# Reading an antibody interface with TsaE

The target is TsaE from Flavobacteriaceae, a protein involved in making the tRNA modification threonylcarbamoyladenosine.

Target sequence: MTLVYTLEDLPDVAKKLISNIKHKIILFDASMGTGKTTLIKEICKQLGVQDVISSPTYSLVNEYKSNNGLIYHFDFYRIENEEEAYHIGFEEYLDSDAWVFIEWPDKIANLLPENVSKVKIDLLENQKRSLSYN

The binder is an antibody Fv, starting from: VH: EVQLVESGGGLVQPGGSLRLSCAASGFTSNKAFMHWVRQAPGKGLEWVASIFLESGNAYYADSVKGRFTISADTSKNTAYLQMNSLRAEDTAVYYCARQDVTRKSKPRSAFPYWGQGTLVTVSS VL: DIQMTQSPSSLSASVGDRVTITCRASQSIFLNFAWYQQKPGKAPKLLIYSASSLQSGVPSRFSGSRSGTDFTLTISSLQPEDFATYYCQQNLNYPITFGQGTKVEIK

Folding the sequences together gives this model.
């Protein structure tokens, strides 16, 4: 499924994504500056997160409390090798029944299960973005 | 059956050196961390060093950096702790522990496998 | 460094009692938390991983729970073989750290 949007449309895009996404483990495949963290913030807001939401680039993981459970937000931008994710037992978070949002998932491709949802964001002309998801 | 066995402990004078070995058996993958954890007499557990077997990357507690070196020989299924410039406060039972991180492993973030330990005594 | 503070340092209880041990992390460690049991002269034994998951072979009277940075080990009905020292552990960041231990004595 593919949506074209501007930042003004973001709340409706996030609502539609949450309603249609098949898995709570979501990979965000997007380049720097495409607005993946902004989308994640809006998704979290719609799931009832009251906390300040920021990308956990340095700490690898943040946790947020939603209306009906936890959200783990991973950002693998700065890892140098997959063993950092192995060390913390990243896959145990995938087994936790929480929402798991993963930025830069290619950095840990060997740890990813098959049953995940993928969100791809591409920057288009005129401040538009394309969101594809399965 | 899986097993870890430490050896190489003993009595040594301050400033001396010892090399500990941790022989592993029954494990089939190098996607694992090996850890050294020590326990001074009557005290708690203190992490000392870790190595990721597949990469050889090593990590150290500040109290042992520059003095201890963790290594592994995967062909012999053995991890080592080279301890130099030993001090009285290094006196402890030294345990090796293993953290498997393969897709079949549970747990992946804790230490389910431990050896029985080897005693190191640093005394004049 | 992440400090792990256990409470109490020791306790005495009777067989059949419900026993609770707590551990507080000095900062968020999420699920990177484990409980170990150690008997005199023996190596530590893993009881609980990922804060609340029971390790294979551990009796179901042991359970773990989490509230923020506060972690709890519960023994629902203490048995004579549960005489031991219990340690909490975080492994989110290096250095890997343990709590100072809680000694459980059976009356």
């Amino acid at each position: 499924m593919t949506l074209v949007y501007t930042l003004e449309d973001l709340p409706d895009v996030a609502k539609k994504l949450i309603s249609n996404i098949k898995h709570k483990i979501i990979l965000f495949d997007a380049s720097m500056g495409t607005g993946k963290t902004t989308l994640i913030k809006e998704i979290c807001k719609q799931l009832g997160v009251q906390d300040v939401i920021s990308s956990p680039t340095y700490s690898l993981v943040n946790e947020y409390k939603s209306n009906n459970g936890l959200i783990y937000h991973f950002d693998f931008y700065r890892i140098e090798n997959e063993e950092e994710a192995y060390h913390i037992g990243f896959e145990e978070y995938l087994d936790s029944d929480a929402w798991v949002f993963i930025e830069w998932p290619d950095k840990i491709a060997n740890l990813l299960p098959e049953n995940v949802s993928k969100v791809k964001i591409d920057l288009l002309e005129n401040q538009k973005r394309s969101l594809s998801y399965n | 059956e899986v097993q870890l066995v430490e050896s190489g402990g003993g009595l040594v004078q301050p400033g001396g050196s010892l090399r500990l070995s941790c022989a592993a058996s029954g494990f089939t993958s190098n996607k694992a961390f090996m850890h050294w954890v020590r326990q001074a007499p009557g005290k708690g557990l203190e992490w000392v060093a870790s190595i990721f077997l597949e990469s050889g990357n090593a990590y150290y507690a500040d109290s042992v950096k520059g003095r201890f070196t963790i290594s592994a020989d995967t062909s012999k299924n053995t991890a080592y702790l080279q301890m130099n410039s030993l001090r009285a406060e290094d006196t402890a039972v030294y345990y090796c522990a293993r953290q498997d991180v393969t897709r079949k492993s549970k747990p992946r973030s804790a230490f389910p496998y431990w050896g029985q330990g080897t005693l190191v005594t640093v005394s004049s | 460094d992440i400090q792990m503070t256990q409470s109490p340092s020791s306790l005495s209880a009777s067989v059949g009692d419900r026993v609770t041990i707590t551990c507080r992390a000095s900062q968020s460690i999420f699920l990177n938390f484990a409980w170990y049991q150690q008997k005199p002269g023996k190596a530590p034994k893993l009881l609980i991983y990922s804060a609340s998951s029971l390790q294979s072979g551990v009796p179901s009277r042991f359970s773990g729970s989490r509230s923020g940075t506060d972690f709890t080990l519960t023994i629902s009905s203490l048995q004579p073989e549960d005489f031991a020292t219990y340690y909490c552990q975080q492994n989110l960041n290096y250095p890997i750290t343990f709590g100072q231990g809680t000694k459980v004595e059976i009356k």

The site combines helical residues, including E83, Y86, H87, I88, E91, E92 and Y93, with strand residues V61, E63 and Y72. Target residues have no prefix, while H: and L: mark the antibody's heavy and light chains, each numbered sequentially. All structures and binding effects here are predicted by computer, not measured in a laboratory.

## H:K31G and L:L31S

In CDR-H1, H:K31 hydrogen-bonds to Y86. In CDR-L1, L:L31 rests against Y72 and Y93, and its backbone hydrogen-bonds to Y93. What happens when they shrink to glycine and serine?

Affinity is expected to fall sharply, and the antibody cannot be placed reliably. Lost contact with the tyrosines may be responsible, though the mutations' effects cannot be separated.

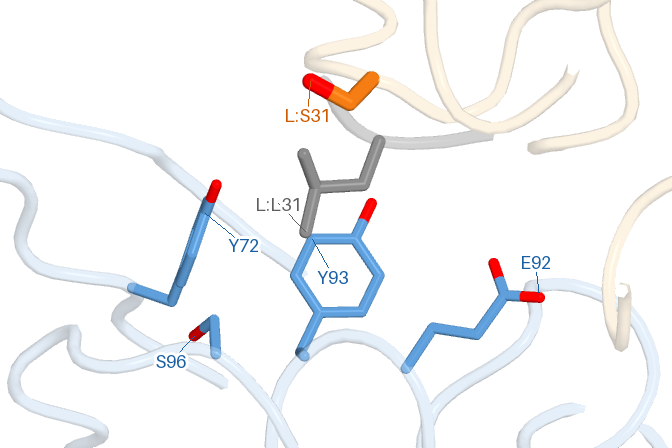
L:L31S near Y72, E92, Y93 and S96, with the old side chain gray, the new one orange and target residues blue. The close-ups each come from a single predicted structure, whose polar contacts are dashed; the text follows the consensus of the predictions, so the two can differ.

## L:Y94E

L:Y94, in CDR-L3, lies against H87 and hydrogen-bonds to it. Can glutamate take over?

This mutation is expected to reduce affinity greatly. No dependable binding arrangement emerges, perhaps because a negative charge is unwelcome beside this acidic surface.

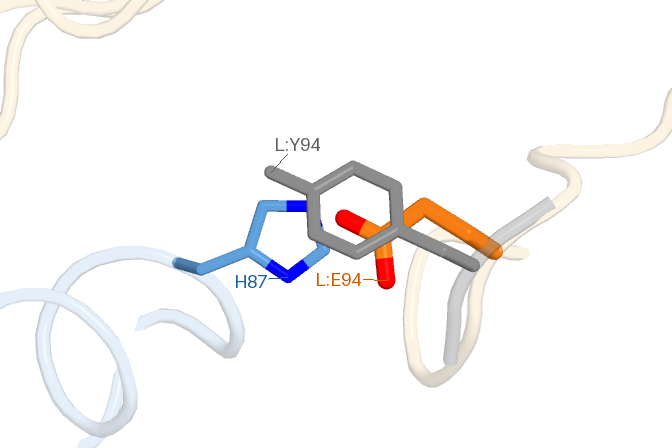
L:Y94E beside H87.

## H:P107N

H:P107, in CDR-H3, only grazes E92. How does asparagine fare here?

Predicted affinity drops steeply, and the complex becomes uncertain. So faint a contact cannot explain this, but proline may hold the loop in shape.

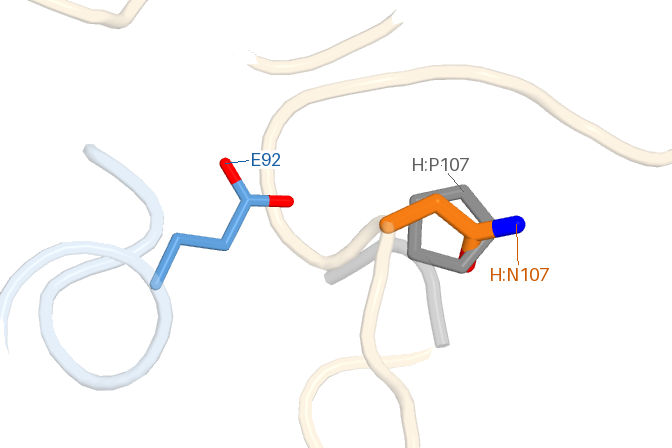
H:P107N beside E92.

## L:F30P

L:F30, in CDR-L1, covers V61, N62, E63 and Y93. What does proline do in its place?

It is expected to enhance affinity greatly, making this variant the current lead. Proline keeps V61, E63 and Y93 but leaves N62. Elsewhere, H:K31 settles against Y86 and L:I96 leaves H87. The compact ring probably fits well while steadying the backbone.

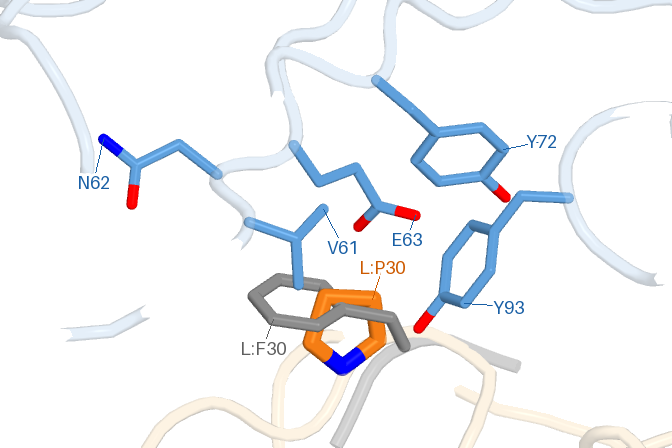
L:F30P near V61, N62, E63, Y72 and Y93.

## H:K31Y

In the current lead, H:K31 both touches and hydrogen-bonds to Y86. How does tyrosine compare?

Affinity is expected to stay about the same, so lysine remains. Tyrosine keeps the packing without the hydrogen bond, suggesting that this bond is dispensable.

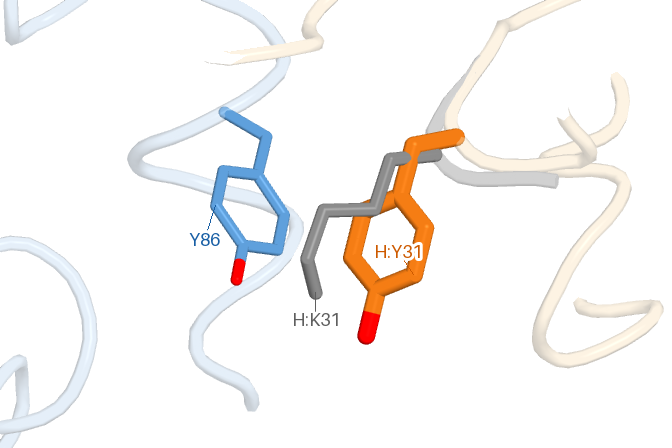
H:K31Y beside Y86.

## L:F33L and L:Y94L

L:F33, in CDR-L1, has no lasting target contact, while L:Y94 leans on H87. What if both become leucine?

The pair is expected to enhance affinity and is carried forward. L:L33 stays off the target and L:L94 just brushes H87. Meanwhile, L:L92 reaches V61 and L:I96 regains H87, although L:N32 loses its packing on I88 and L:S50 its hydrogen bond to E92. The loops may settle more favorably, but neither mutation can be credited alone.

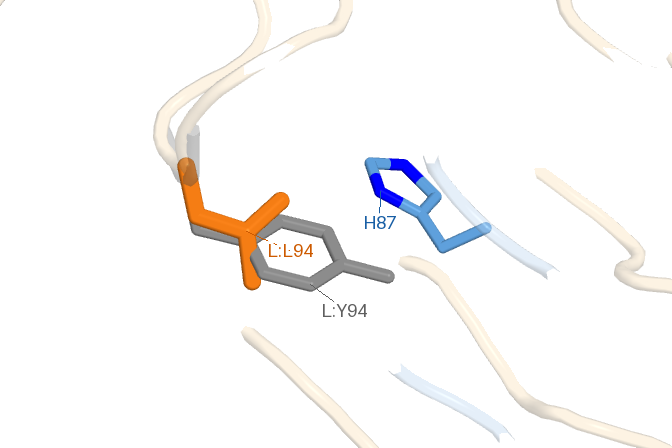
L:Y94L beside H87.

## L:L92F

L:L92, in CDR-L3, now touches V61 and I88. What comes of a larger phenylalanine?

A reduction in affinity is expected, and leucine stays. The ring contacts S59 and V61 but gives up I88, while L:P30 loses V61 and Y72. The extra bulk may crowd neighboring residues.

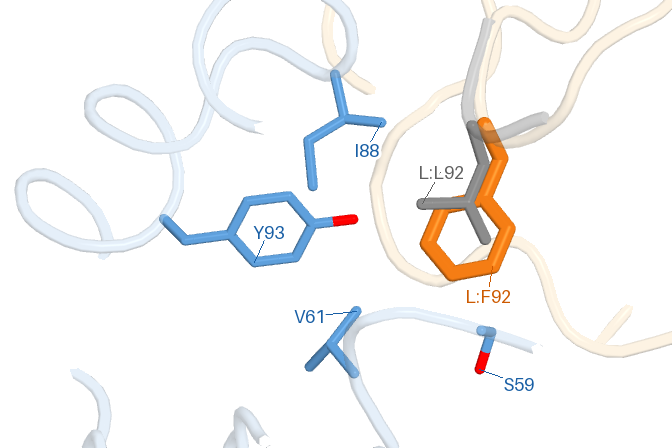
L:L92F near S59, V61, I88 and Y93.

## H:S55G and L:P30V

H:S55, in CDR-H2, hydrogen-bonds to E83, and L:P30 sits against V61, E63, Y72 and Y93. How do glycine and valine perform?

Together they are expected to reduce affinity substantially and are dropped. Glycine loses the E83 bond, while valine keeps proline's partners. The missing hydroxyl, a looser CDR-L1 backbone or both could be the cause.

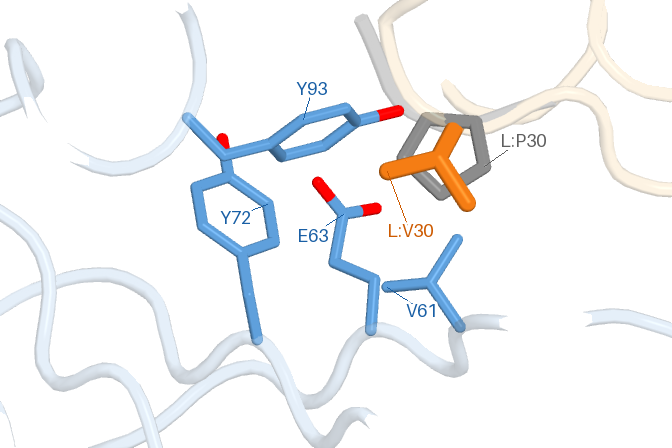
L:P30V near V61, E63, Y72 and Y93.

## H:F52H

H:F52, in CDR-H2, rests on E83. What changes with histidine?

Predicted affinity declines, so phenylalanine is retained. Histidine still touches E83, but H:K31 no longer packs against Y86. A smaller, more polar ring may support this region less well.

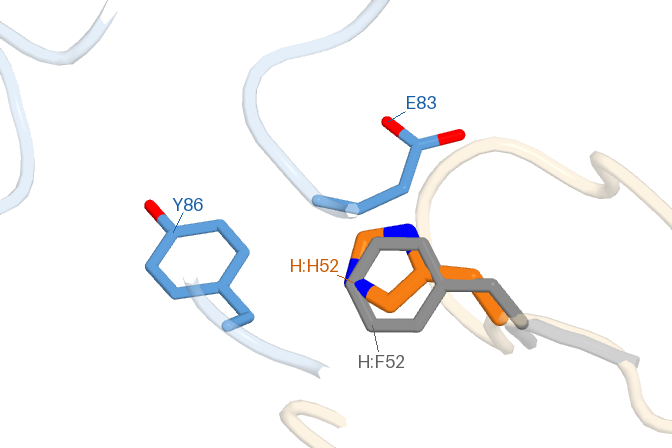
H:F52H near E83 and Y86.

## H:S55N and L:L92V

H:S55 hydrogen-bonds to E83, while L:L92 spans V61 and I88. What follows from asparagine and valine, respectively?

This variant is expected to reduce affinity and is set aside. Asparagine preserves the E83 bond, but valine only skims S59, V61 and I88. Its shorter reach is a plausible cause, though it is not tested alone.

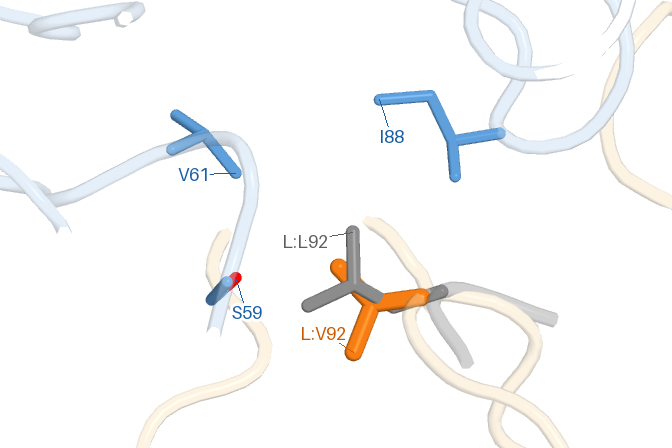
L:L92V near S59, V61 and I88.

## L:P30Y

L:P30 meets V61, E63, Y72 and Y93. How does tyrosine suit this patch?

A large loss of affinity is predicted, and proline stays. Tyrosine keeps those partners and adds N62, but L:L92 loses V61 and H:K31 its packing on Y86. As with the original phenylalanine, a bulky ring lacking proline's backbone restraint seems less suitable.

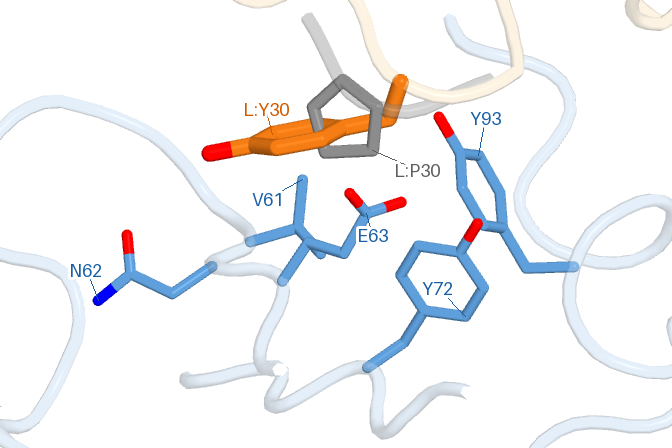
L:P30Y near V61, N62, E63, Y72 and Y93.

## H:R108K

H:R108, in CDR-H3, lies along E91 and E92, forms salt bridges with E91 and D95, and hydrogen-bonds to E92 through its backbone. What is lysine's effect?

Lysine is expected to enhance affinity and joins the current lead. It keeps the packing and backbone bond without the salt bridges, so the contacts do not explain the gain. A slimmer positive side chain may simply fit more easily.

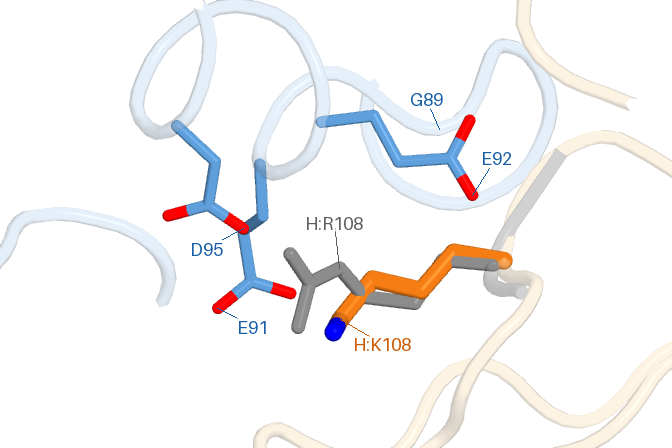
H:R108K near G89, E91, E92 and D95.

## H:F52I and L:S50T

H:F52 contacts E83, and L:S50, in CDR-L2, scarcely reaches E92. How do the branched residues isoleucine and threonine fare?

Affinity is expected to fall markedly, so neither is kept. Isoleucine touches E83 and threonine presses on E92, but H:N57 loses its packing on E83, H:Y59 its hydrogen bond to E83, and H:K31 its packing on Y86. This hints at a disturbed CDR-H2, without isolating either mutation.

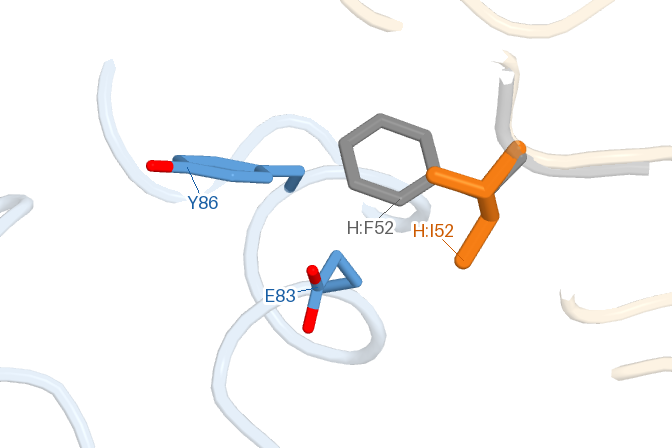
H:F52I near E83 and Y86.

## H:S109T

H:S109, in CDR-H3, hydrogen-bonds to E92 through both backbone and side chain. What does threonine's extra methyl group do?

The mutation is expected to reduce affinity, and serine remains. Threonine trades the E92 bonds for contact with I88. L:Y49 leaves E92 and L:N91 loses its bond to the H87 backbone, while H:N57 and H:Y59 gain bonds to N81. The methyl group may nudge the interface out of alignment.

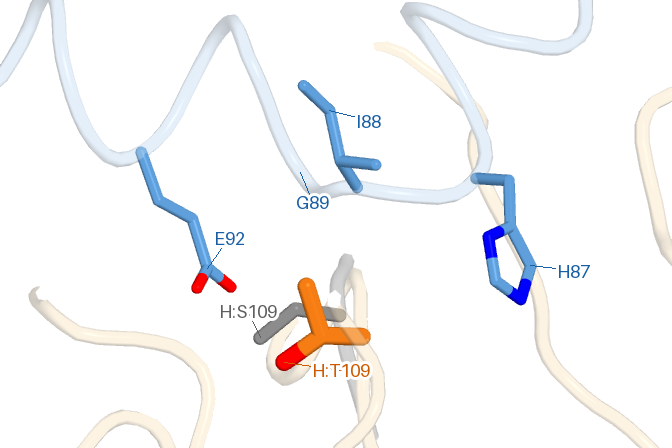
H:S109T near H87, I88, G89 and E92.

## L:N32M

L:N32, in CDR-L1, hydrogen-bonds to Y93 and the backbone of I88. Can methionine fill the role?

Much weaker binding is predicted, leaving the current lead unchanged. Methionine touches both residues without either hydrogen bond, while L:Y49 loses E92 and L:L92 loses V61. The target's polar groups here probably need a polar partner.

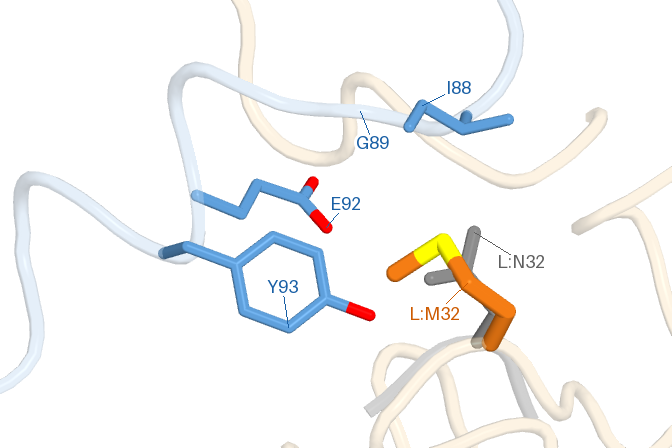
L:N32M near I88, G89, E92 and Y93.

## What TsaE asks of a binder

The best design carries L:F30P, L:F33L, L:Y94L and H:R108K. It has a confidently modelled interface and is expected to bind much more strongly than the starting antibody.

Final sequence: VH: EVQLVESGGGLVQPGGSLRLSCAASGFTSNKAFMHWVRQAPGKGLEWVASIFLESGNAYYADSVKGRFTISADTSKNTAYLQMNSLRAEDTAVYYCARQDVTRKSKPKSAFPYWGQGTLVTVSS VL: DIQMTQSPSSLSASVGDRVTITCRASQSIPLNLAWYQQKPGKAPKLLIYSASSLQSGVPSRFSGSRSGTDFTLTISSLQPEDFATYYCQQNLNLPITFGQGTKVEIK

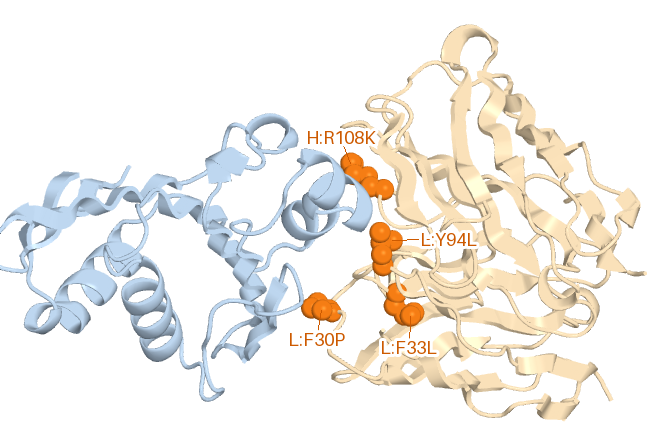
The final complex, with the target pale blue, the binder pale orange and mutated side chains as orange spheres.

On the heavy chain, the predictions favor hydrogen-bonding groups around E83, supplied by H:S55, H:N57 and H:Y59, with phenylalanine at H:52. H:F33 covers E83, Y86 and H87, and either lysine or tyrosine at H:31 can meet Y86. Near E91 and E92, they favor proline at H:107, lysine at H:108 and a small serine at H:109. The final model also shows H:R103 forming a salt bridge with E91.

On the light chain, they favor a compact proline at L:30, leucine at L:92 between V61 and I88, and a polar asparagine at L:32. L:L31 lies against Y72 and Y93, and the leucines at L:33 and L:94 are supported only as a pair.

The predictions argue against aromatic bulk at L:30 or L:92, a negative charge at L:94, and giving up the hydrogen bonds of L:N32 or H:S109 for nonpolar contact.